Reading an antibody interface on a DinI family protein

The surface this antibody covers has two parts: one face of a helix, and a stretch rich in acidic and aromatic residues where another helix runs out into the C-terminal loop. It belongs to a DinI family protein from Pasteurellaceae, and the binder is an Fv, a pair of heavy and light variable domains. Nothing here has been tested at the bench; the structures and all effects on binding come from a model.

Target sequence: MMQQSIDLALLKPQSIKEPQFLKAIAIVEEKLKQEYPNAIVRVRQSPSMSGLSVFGFGKNGRKEIEFFLENLFNDSYLFDEY

Starting binder: VH: QVQLQQSDAELVKPGASVKISCKASGYDITKSRLHWVKQKPEQGLEWIGYIRPENGITKYNEKFKGKATLTADKSSSTAYMQLNSLTSEDSAVYFCKMTAKAYWGQGTTLTVSS VL: DIVMTQSQKFMSTSLGNRVSVTCKASQNVYFLVAWFQQKPGQSPKTLIYSAESRHSGVPDRFTGSGSGTDFTLTINNVQSEDLAEYFCQQGFNAPFTFGGGTKLEIK

Predicted structure:
Amino acid sequence: MMQQSIDLALLKPQSIKEPQFLKAIAIVEEKLKQEYPNAIVRVRQSPSMSGLSVFGFGKNGRKEIEFFLENLFNDSYLFDEY
Amino acid sequence: QVQLQQSDAELVKPGASVKISCKASGYDITKSRLHWVKQKPEQGLEWIGYIRPENGITKYNEKFKGKATLTADKSSSTAYMQLNSLTSEDSAVYFCKMTAKAYWGQGTTLTVSS
Amino acid sequence: DIVMTQSQKFMSTSLGNRVSVTCKASQNVYFLVAWFQQKPGQSPKTLIYSAESRHSGVPDRFTGSGSGTDFTLTINNVQSEDLAEYFCQQGFNAPFTFGGGTKLEIK
């Protein structure tokens, strides 16, 4: 069985303060672990640009994870002041 | 200073459509989502949906799909909400709201009179 | 949909008192709750975002607390201008629902 992993690096938006951003990315990590319980998941702050690395999910796995993340970001205020 | 200025009150007949505008000043609207909220007299607040003016992405409360259409014009810093097939249940005050900086428009009163 | 419940529709207090407005979410919304003040005939005004952060220009006698499902807006040293209705809103998952409101009366 191939080990699944998700590594997500996120650039902090200028509109929110760092303490809030760190809490928000911890929630993103928790939600990814809940959705993909067999995966090793890491979500971290990036100083320069956002990036997603996905291994062990097969041909369409990356697209499915991207869709999950897009919905999570669009359906919440995680990265807004309000 | 950030300000959201909404279009004037509207009095319309059932079955018509109306387009309410929300113009932002003092802030780049492409850096925020613009939300719309409905408030009927003596009732609570209902979230209608949002638009991201940067790319036109929208999200709607399921209750308002087909009723409301959200658009934006980046060049004029203006968001719009069109309400279709109006009935008396659509009579309300409608607010626009920016999530960045948390400012509310002054509200637009819509009266649908049969 | 996440239901936001403000169990007290009306509250009455005197100048200088401390009052707490509560809001309960039907599921975990983490820290993603905002509080709004609406005075008669006016649009809402943001008081608190992210459960505890005061919006610019809001007096420090307004404080927010809570996480998960239970949230509180506390008004210390109530002033006459605090006559208003207070709403919570969750921002964790669309549709971004509001509480039913709490009207504060000042004797």

Numbering runs sequentially along each chain and follows no antibody scheme. Binder residues are marked heavy or light, and unmarked residues are the target's. Each variant is made from, and compared with, the baseline, meaning the best design so far.

1. What does light A94→Y do in CDR-L3? Prediction: it ranks worse, and the baseline stays. The alanine forms a backbone-to-backbone hydrogen bond with target D75. With tyrosine the complex cannot be modelled reliably, so crowding by the large ring is only a possibility.

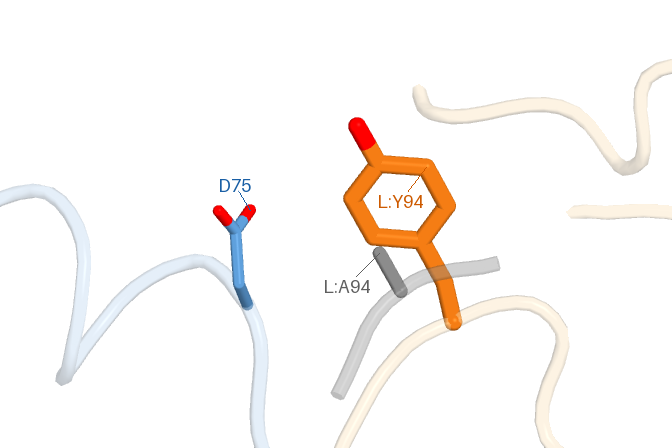
Light A94→Y beside target D75, with the old side chain gray, the new one orange and target residues blue. Throughout, dashed lines are the polar contacts of just the one model drawn; the text counts only contacts that most of the models share.

2. How does heavy K101→Y + light G91→K, one replacement in each CDR3, fare? Prediction: the pair ranks far lower and is dropped. The heavy lysine grazes target E81 and Y82, while the light glycine hydrogen-bonds to Y77, backbone to backbone. The variant has no trustworthy pose, and neither replacement can be singled out.

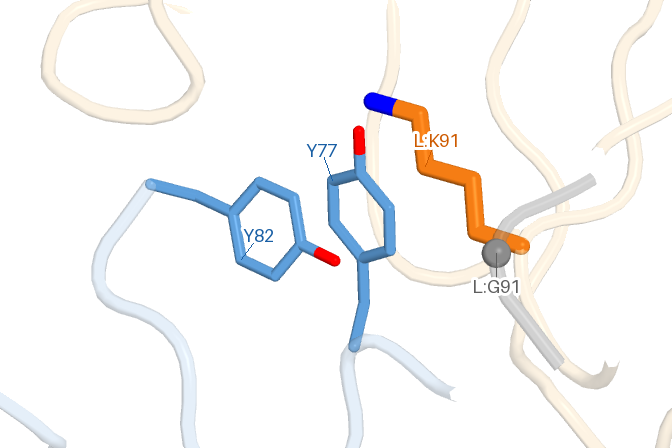
Light G91→K with target Y77 and Y82.

3. What follows from heavy R33→M in CDR-H1? Prediction: it is very harmful and is not kept. Arginine hydrogen-bonds to the backbone of target N74 and S76, lies against Y77 and forms a salt bridge with D80. Methionine offers neither the charge nor the donors, which may be why no dependable pose emerges.

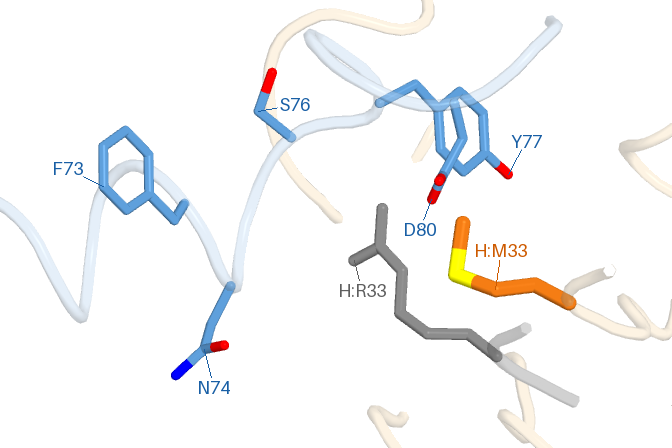
Heavy R33→M among target F73, N74, S76, Y77 and D80.

4. Where does heavy I57→L + heavy K101→G land? Prediction: it comes out ahead and becomes the baseline. In CDR-H2, leucine brushes target N74 where isoleucine had no lasting contact. In CDR-H3, glycine skims E81, much as lysine skimmed E81 and Y82. Light Y49 gains a hydrogen bond to E81, while heavy Y50 and light F92 lose their packing on N74 and K31. This mixed exchange does not clearly explain the gain or divide the credit.

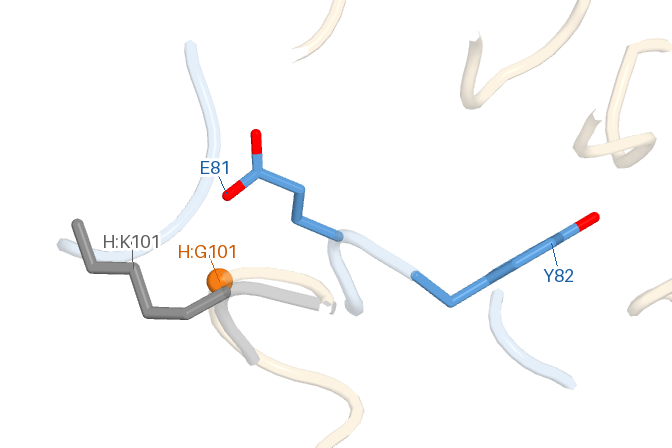
Heavy K101→G near target E81 and Y82.

5. What about heavy H35→L + heavy Y50→L, in CDR-H1 and CDR-H2? Prediction: it ranks lower, leaving the baseline in place. Leucine at heavy 35 still rests on target Y77 but cannot make histidine's hydrogen bond. Leucine at heavy 50 loses tyrosine's bond to the N74 backbone, and heavy R52 also lets go of N74. This patch appears to favor polar partners.

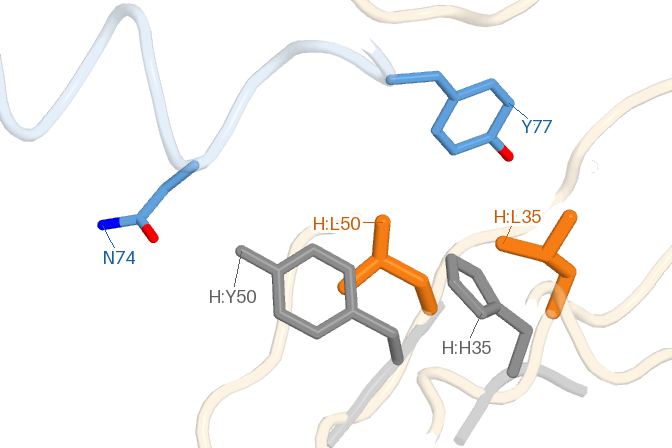
Heavy H35→L + heavy Y50→L with target N74 and Y77.

6. How does heavy T99→L + light F96→W, in the two CDR3 loops, compare? Prediction: it comes out behind and is set aside. Threonine sits against target Y77 and D80, whereas leucine meets E81. Tryptophan keeps phenylalanine's packing on D75, S76 and Y77 and adds a hydrogen bond to the D75 backbone. Nearby, light Y49 loses E81, and heavy A100 takes over from light A34 against Y82. The extra bulk may unsettle the fit around the loop.

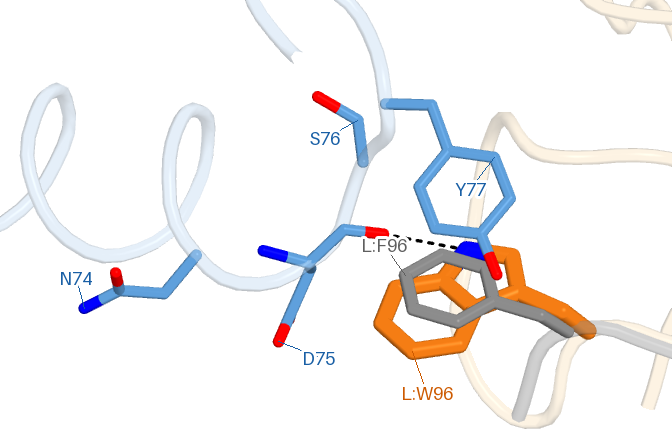
Light F96→W with target N74, D75, S76 and Y77.

7. What is the effect of light F31→Y in CDR-L1? Prediction: it is helpful and joins the baseline. Phenylalanine lies along the target helix at Q20, K23, A24 and I27. Tyrosine stays against K23 and I27 and hydrogen-bonds to Q20 and the A24 backbone, while light L32 and light A94 gain packing on Y77 and D75. A ring with a polar tip seems to suit this partly polar face.

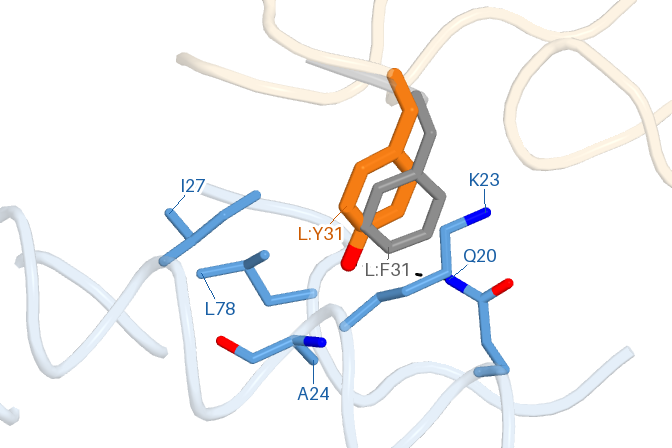
Light F31→Y against target Q20, K23, A24, I27 and L78.

8. Where does light F96→G rank? Prediction: lower, so phenylalanine stays. Its ring covers target D75, S76 and Y77, and glycine holds no contact at all, probably leaving a gap where the helix turns into loop.

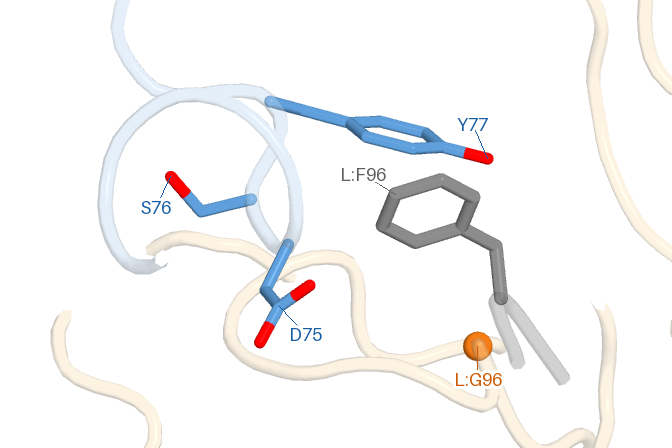
Light F96→G beside target D75, S76 and Y77.

9. What comes of heavy R52→S + light Y49→W? Prediction: the pair is harmful and is not carried forward. In CDR-H2, the short serine loses arginine's hydrogen bond to target N74. In the light framework, tryptophan extends tyrosine's contact with Y82 to Q20 and E81, and light S50 gains a backbone bond with Y82. The lost bond may outweigh these additions, or the larger ring may itself fit poorly.

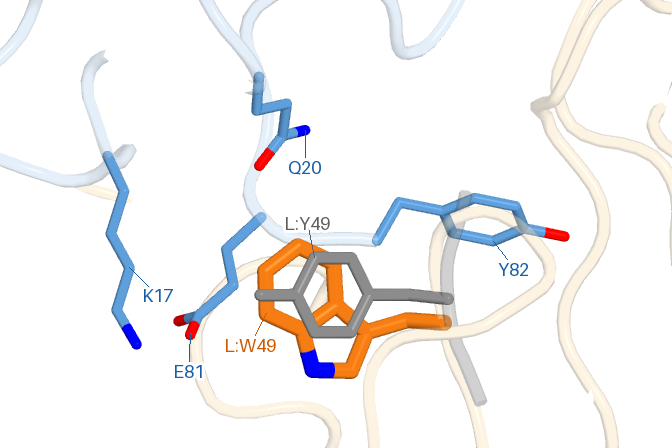
Light Y49→W with target K17, Q20, E81 and Y82.

10. How does heavy Y27→D in CDR-H1 turn out? Prediction: it is harmless but no improvement, so the baseline stands. Neither residue touches the target consistently here, which may be why a new negative charge matters so little.

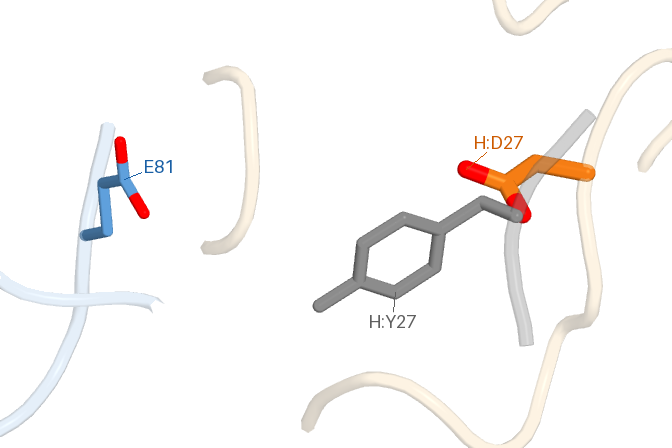
Heavy Y27→D and target E81.

11. And heavy A100→Y in CDR-H3? Prediction: it ranks about level and is not adopted. Alanine's backbone hydrogen bond with target E81 gives way to tyrosine packing against the same residue, apparently an even trade.

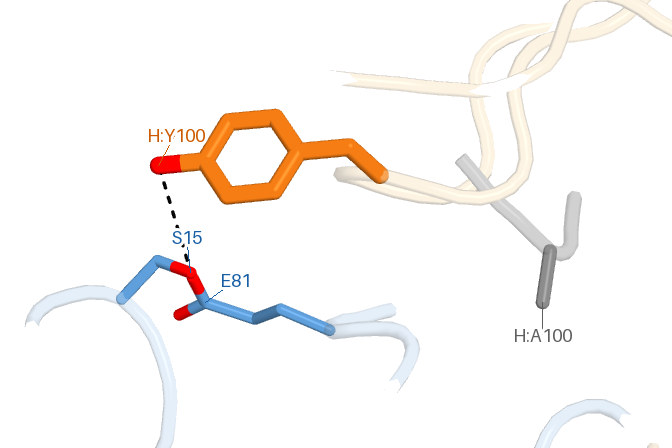
Heavy A100→Y with target S15 and E81, the old binder overlaid on the new pose.

12. What happens with heavy Y27→M + heavy R33→K? Prediction: it comes out far behind and is discarded. Heavy 27 stays out of steady contact. Lysine repeats arginine's bonds to the backbone of target N74 and S76 and its salt bridge with D80, though heavy R52 loses N74 and light S50 loses Q20. These contacts hardly explain so large a drop. Given variants 3 and 10, the likelier cause is losing arginine's flat group of several donors.

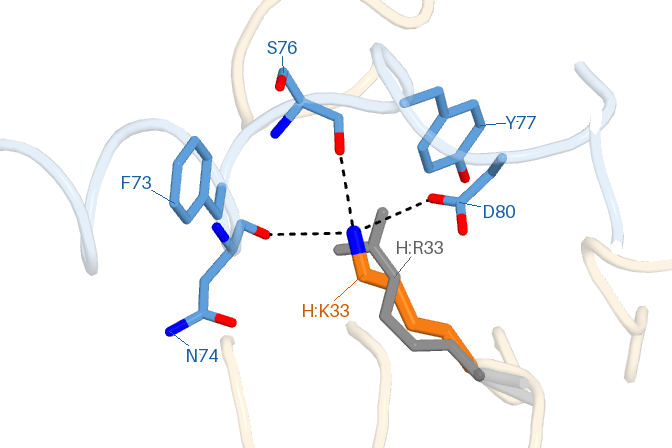
Heavy R33→K among target F73, N74, S76, Y77 and D80.

13. What does light G91→Q bring? Prediction: it ranks higher and enters the baseline. Glutamine preserves the backbone hydrogen bond with target Y77 and adds packing against that residue, although light S50 loses its bond to Q20. A neutral side chain plausibly fills space that glycine leaves open.

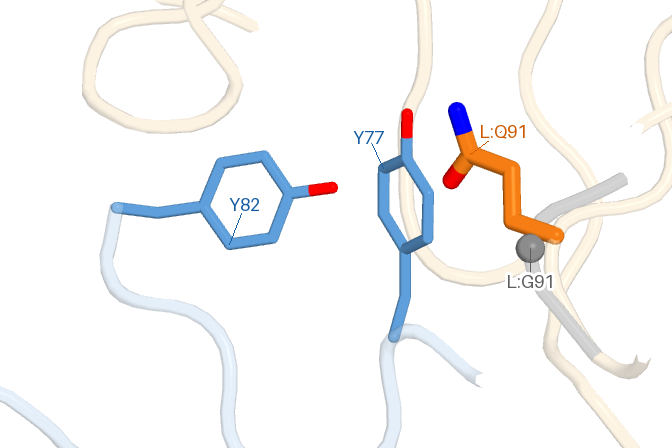
Light G91→Q with target Y77 and Y82.

14. How does heavy G101→P + light Y31→F do? Prediction: it ranks worse, and the baseline holds. Proline loses glycine's faint contact with target E81 and Y82. Phenylalanine keeps K23 and I27 and adds Q20, to which light S50 bonds again. Undoing variant 7 probably costs something, though tyrosine's hydrogen bonds are absent from this baseline's model; proline's stiffness may also contribute.

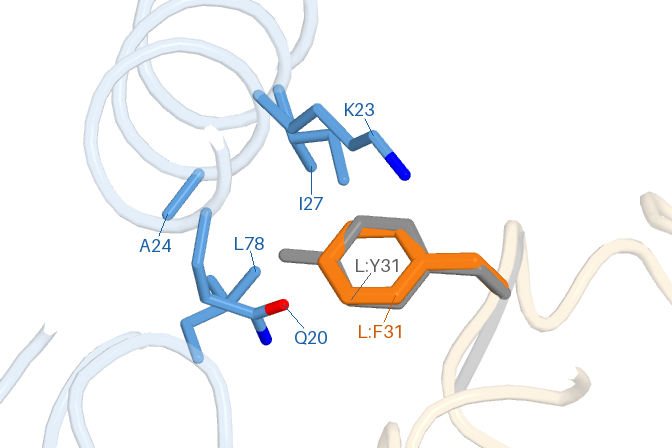
Light Y31→F against target Q20, K23, A24, I27 and L78.

15. What is the outcome of light Y49→Q + light Q91→R? Prediction: it comes out behind, and neither is kept. Light 49 still meets target Y82, and light 91 retains both its backbone bond and its packing with Y77, so the contacts leave the loss unexplained. Removing a ring or placing a charge in a tight space could each be responsible.

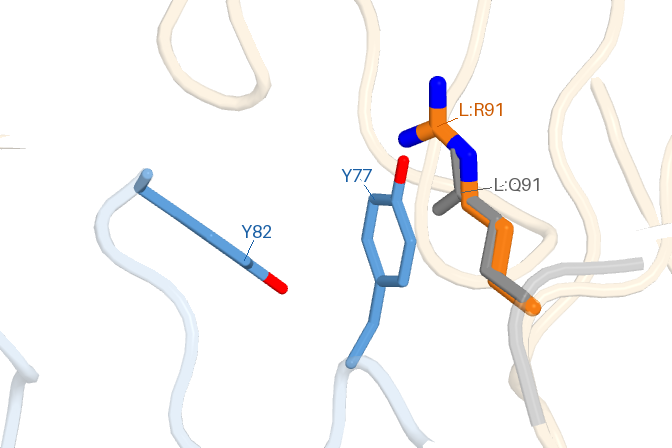
Light Q91→R with target Y77 and Y82.

16. Where does heavy H35→I + light Y49→M fall? Prediction: it ranks lower and is passed over. Isoleucine touches target Y77 without histidine's hydrogen bond, and methionine replaces tyrosine against Y82. Heavy R33 gains contacts with F73 and Y77, and light N93 a backbone bond with D75. As in variant 5, the missing histidine bond is a suspect, but so is the missing ring.

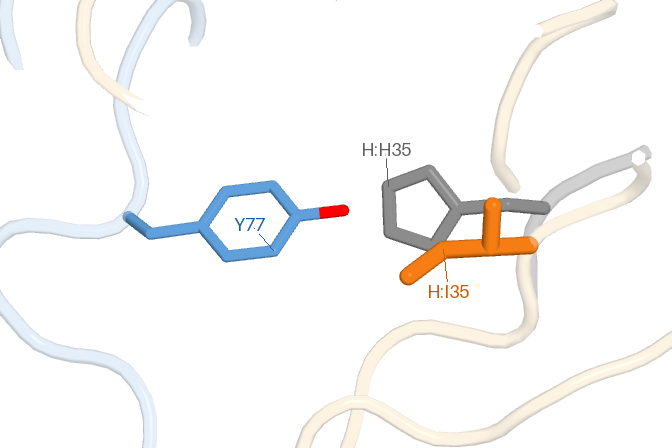
Heavy H35→I beside target Y77.

17. What does heavy K31→M do in CDR-H1? Prediction: it is harmless, ranking about the same, and the baseline is unchanged. Neither side chain settles against the target, so this charge seems dispensable.

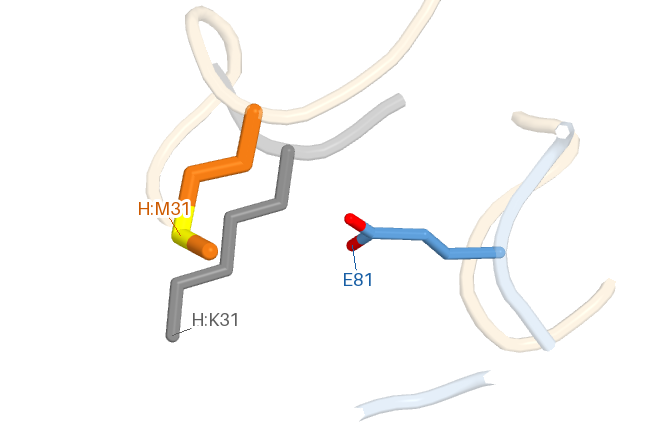
Heavy K31→M and target E81.

The best design overall is variant 13, carrying heavy I57→L + heavy K101→G + light F31→Y + light G91→Q. It ranks far higher than the start, and its interface is predicted with confidence.

Final binder: VH: QVQLQQSDAELVKPGASVKISCKASGYDITKSRLHWVKQKPEQGLEWIGYIRPENGLTKYNEKFKGKATLTADKSSSTAYMQLNSLTSEDSAVYFCKMTAGAYWGQGTTLTVSS VL: DIVMTQSQKFMSTSLGNRVSVTCKASQNVYYLVAWFQQKPGQSPKTLIYSAESRHSGVPDRFTGSGSGTDFTLTINNVQSEDLAEYFCQQQFNAPFTFGGGTKLEIK

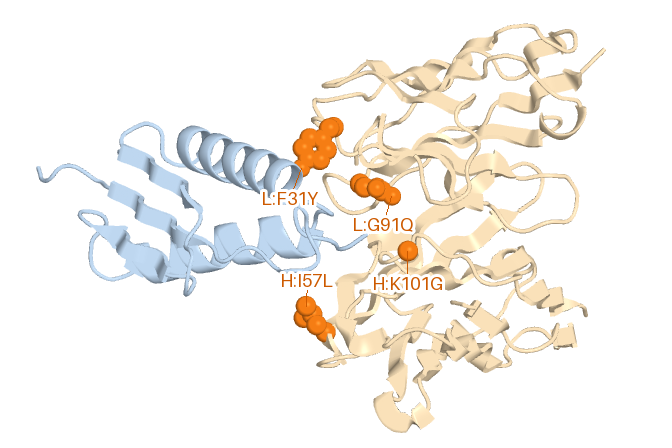
The whole final complex, with the target pale blue, the binder pale orange and side chains that differ from the start as orange spheres.

The predictions favor a binder that surrounds target Y77. Heavy H35 and heavy K97 hydrogen-bond to it, while heavy T99, light L32, light Q91 and light F96 pack around it. Glutamine beats glycine at light 91, and light 96 needs its ring. The neighboring polar residues call for donors and positive charge: above all arginine at heavy 33 for D80 and the loop backbone, with heavy Y50 and heavy R52 at N74 and heavy K59 at D75. Aromatics cover the rest, with light Y30, light Y31 and light F92 on the helix and light Y49 on Y82.

The same predictions argue against replacing heavy R33, stripping light 96 to glycine or putting tyrosine at light 94. With less certainty, since these come only in pairs, they disfavor aliphatic residues at heavy 35 and 50, positive charge at light 91 and replacing light Y49. Heavy 27, 31 and 100 look tolerant, but the single replacements tried there bring no predicted gain.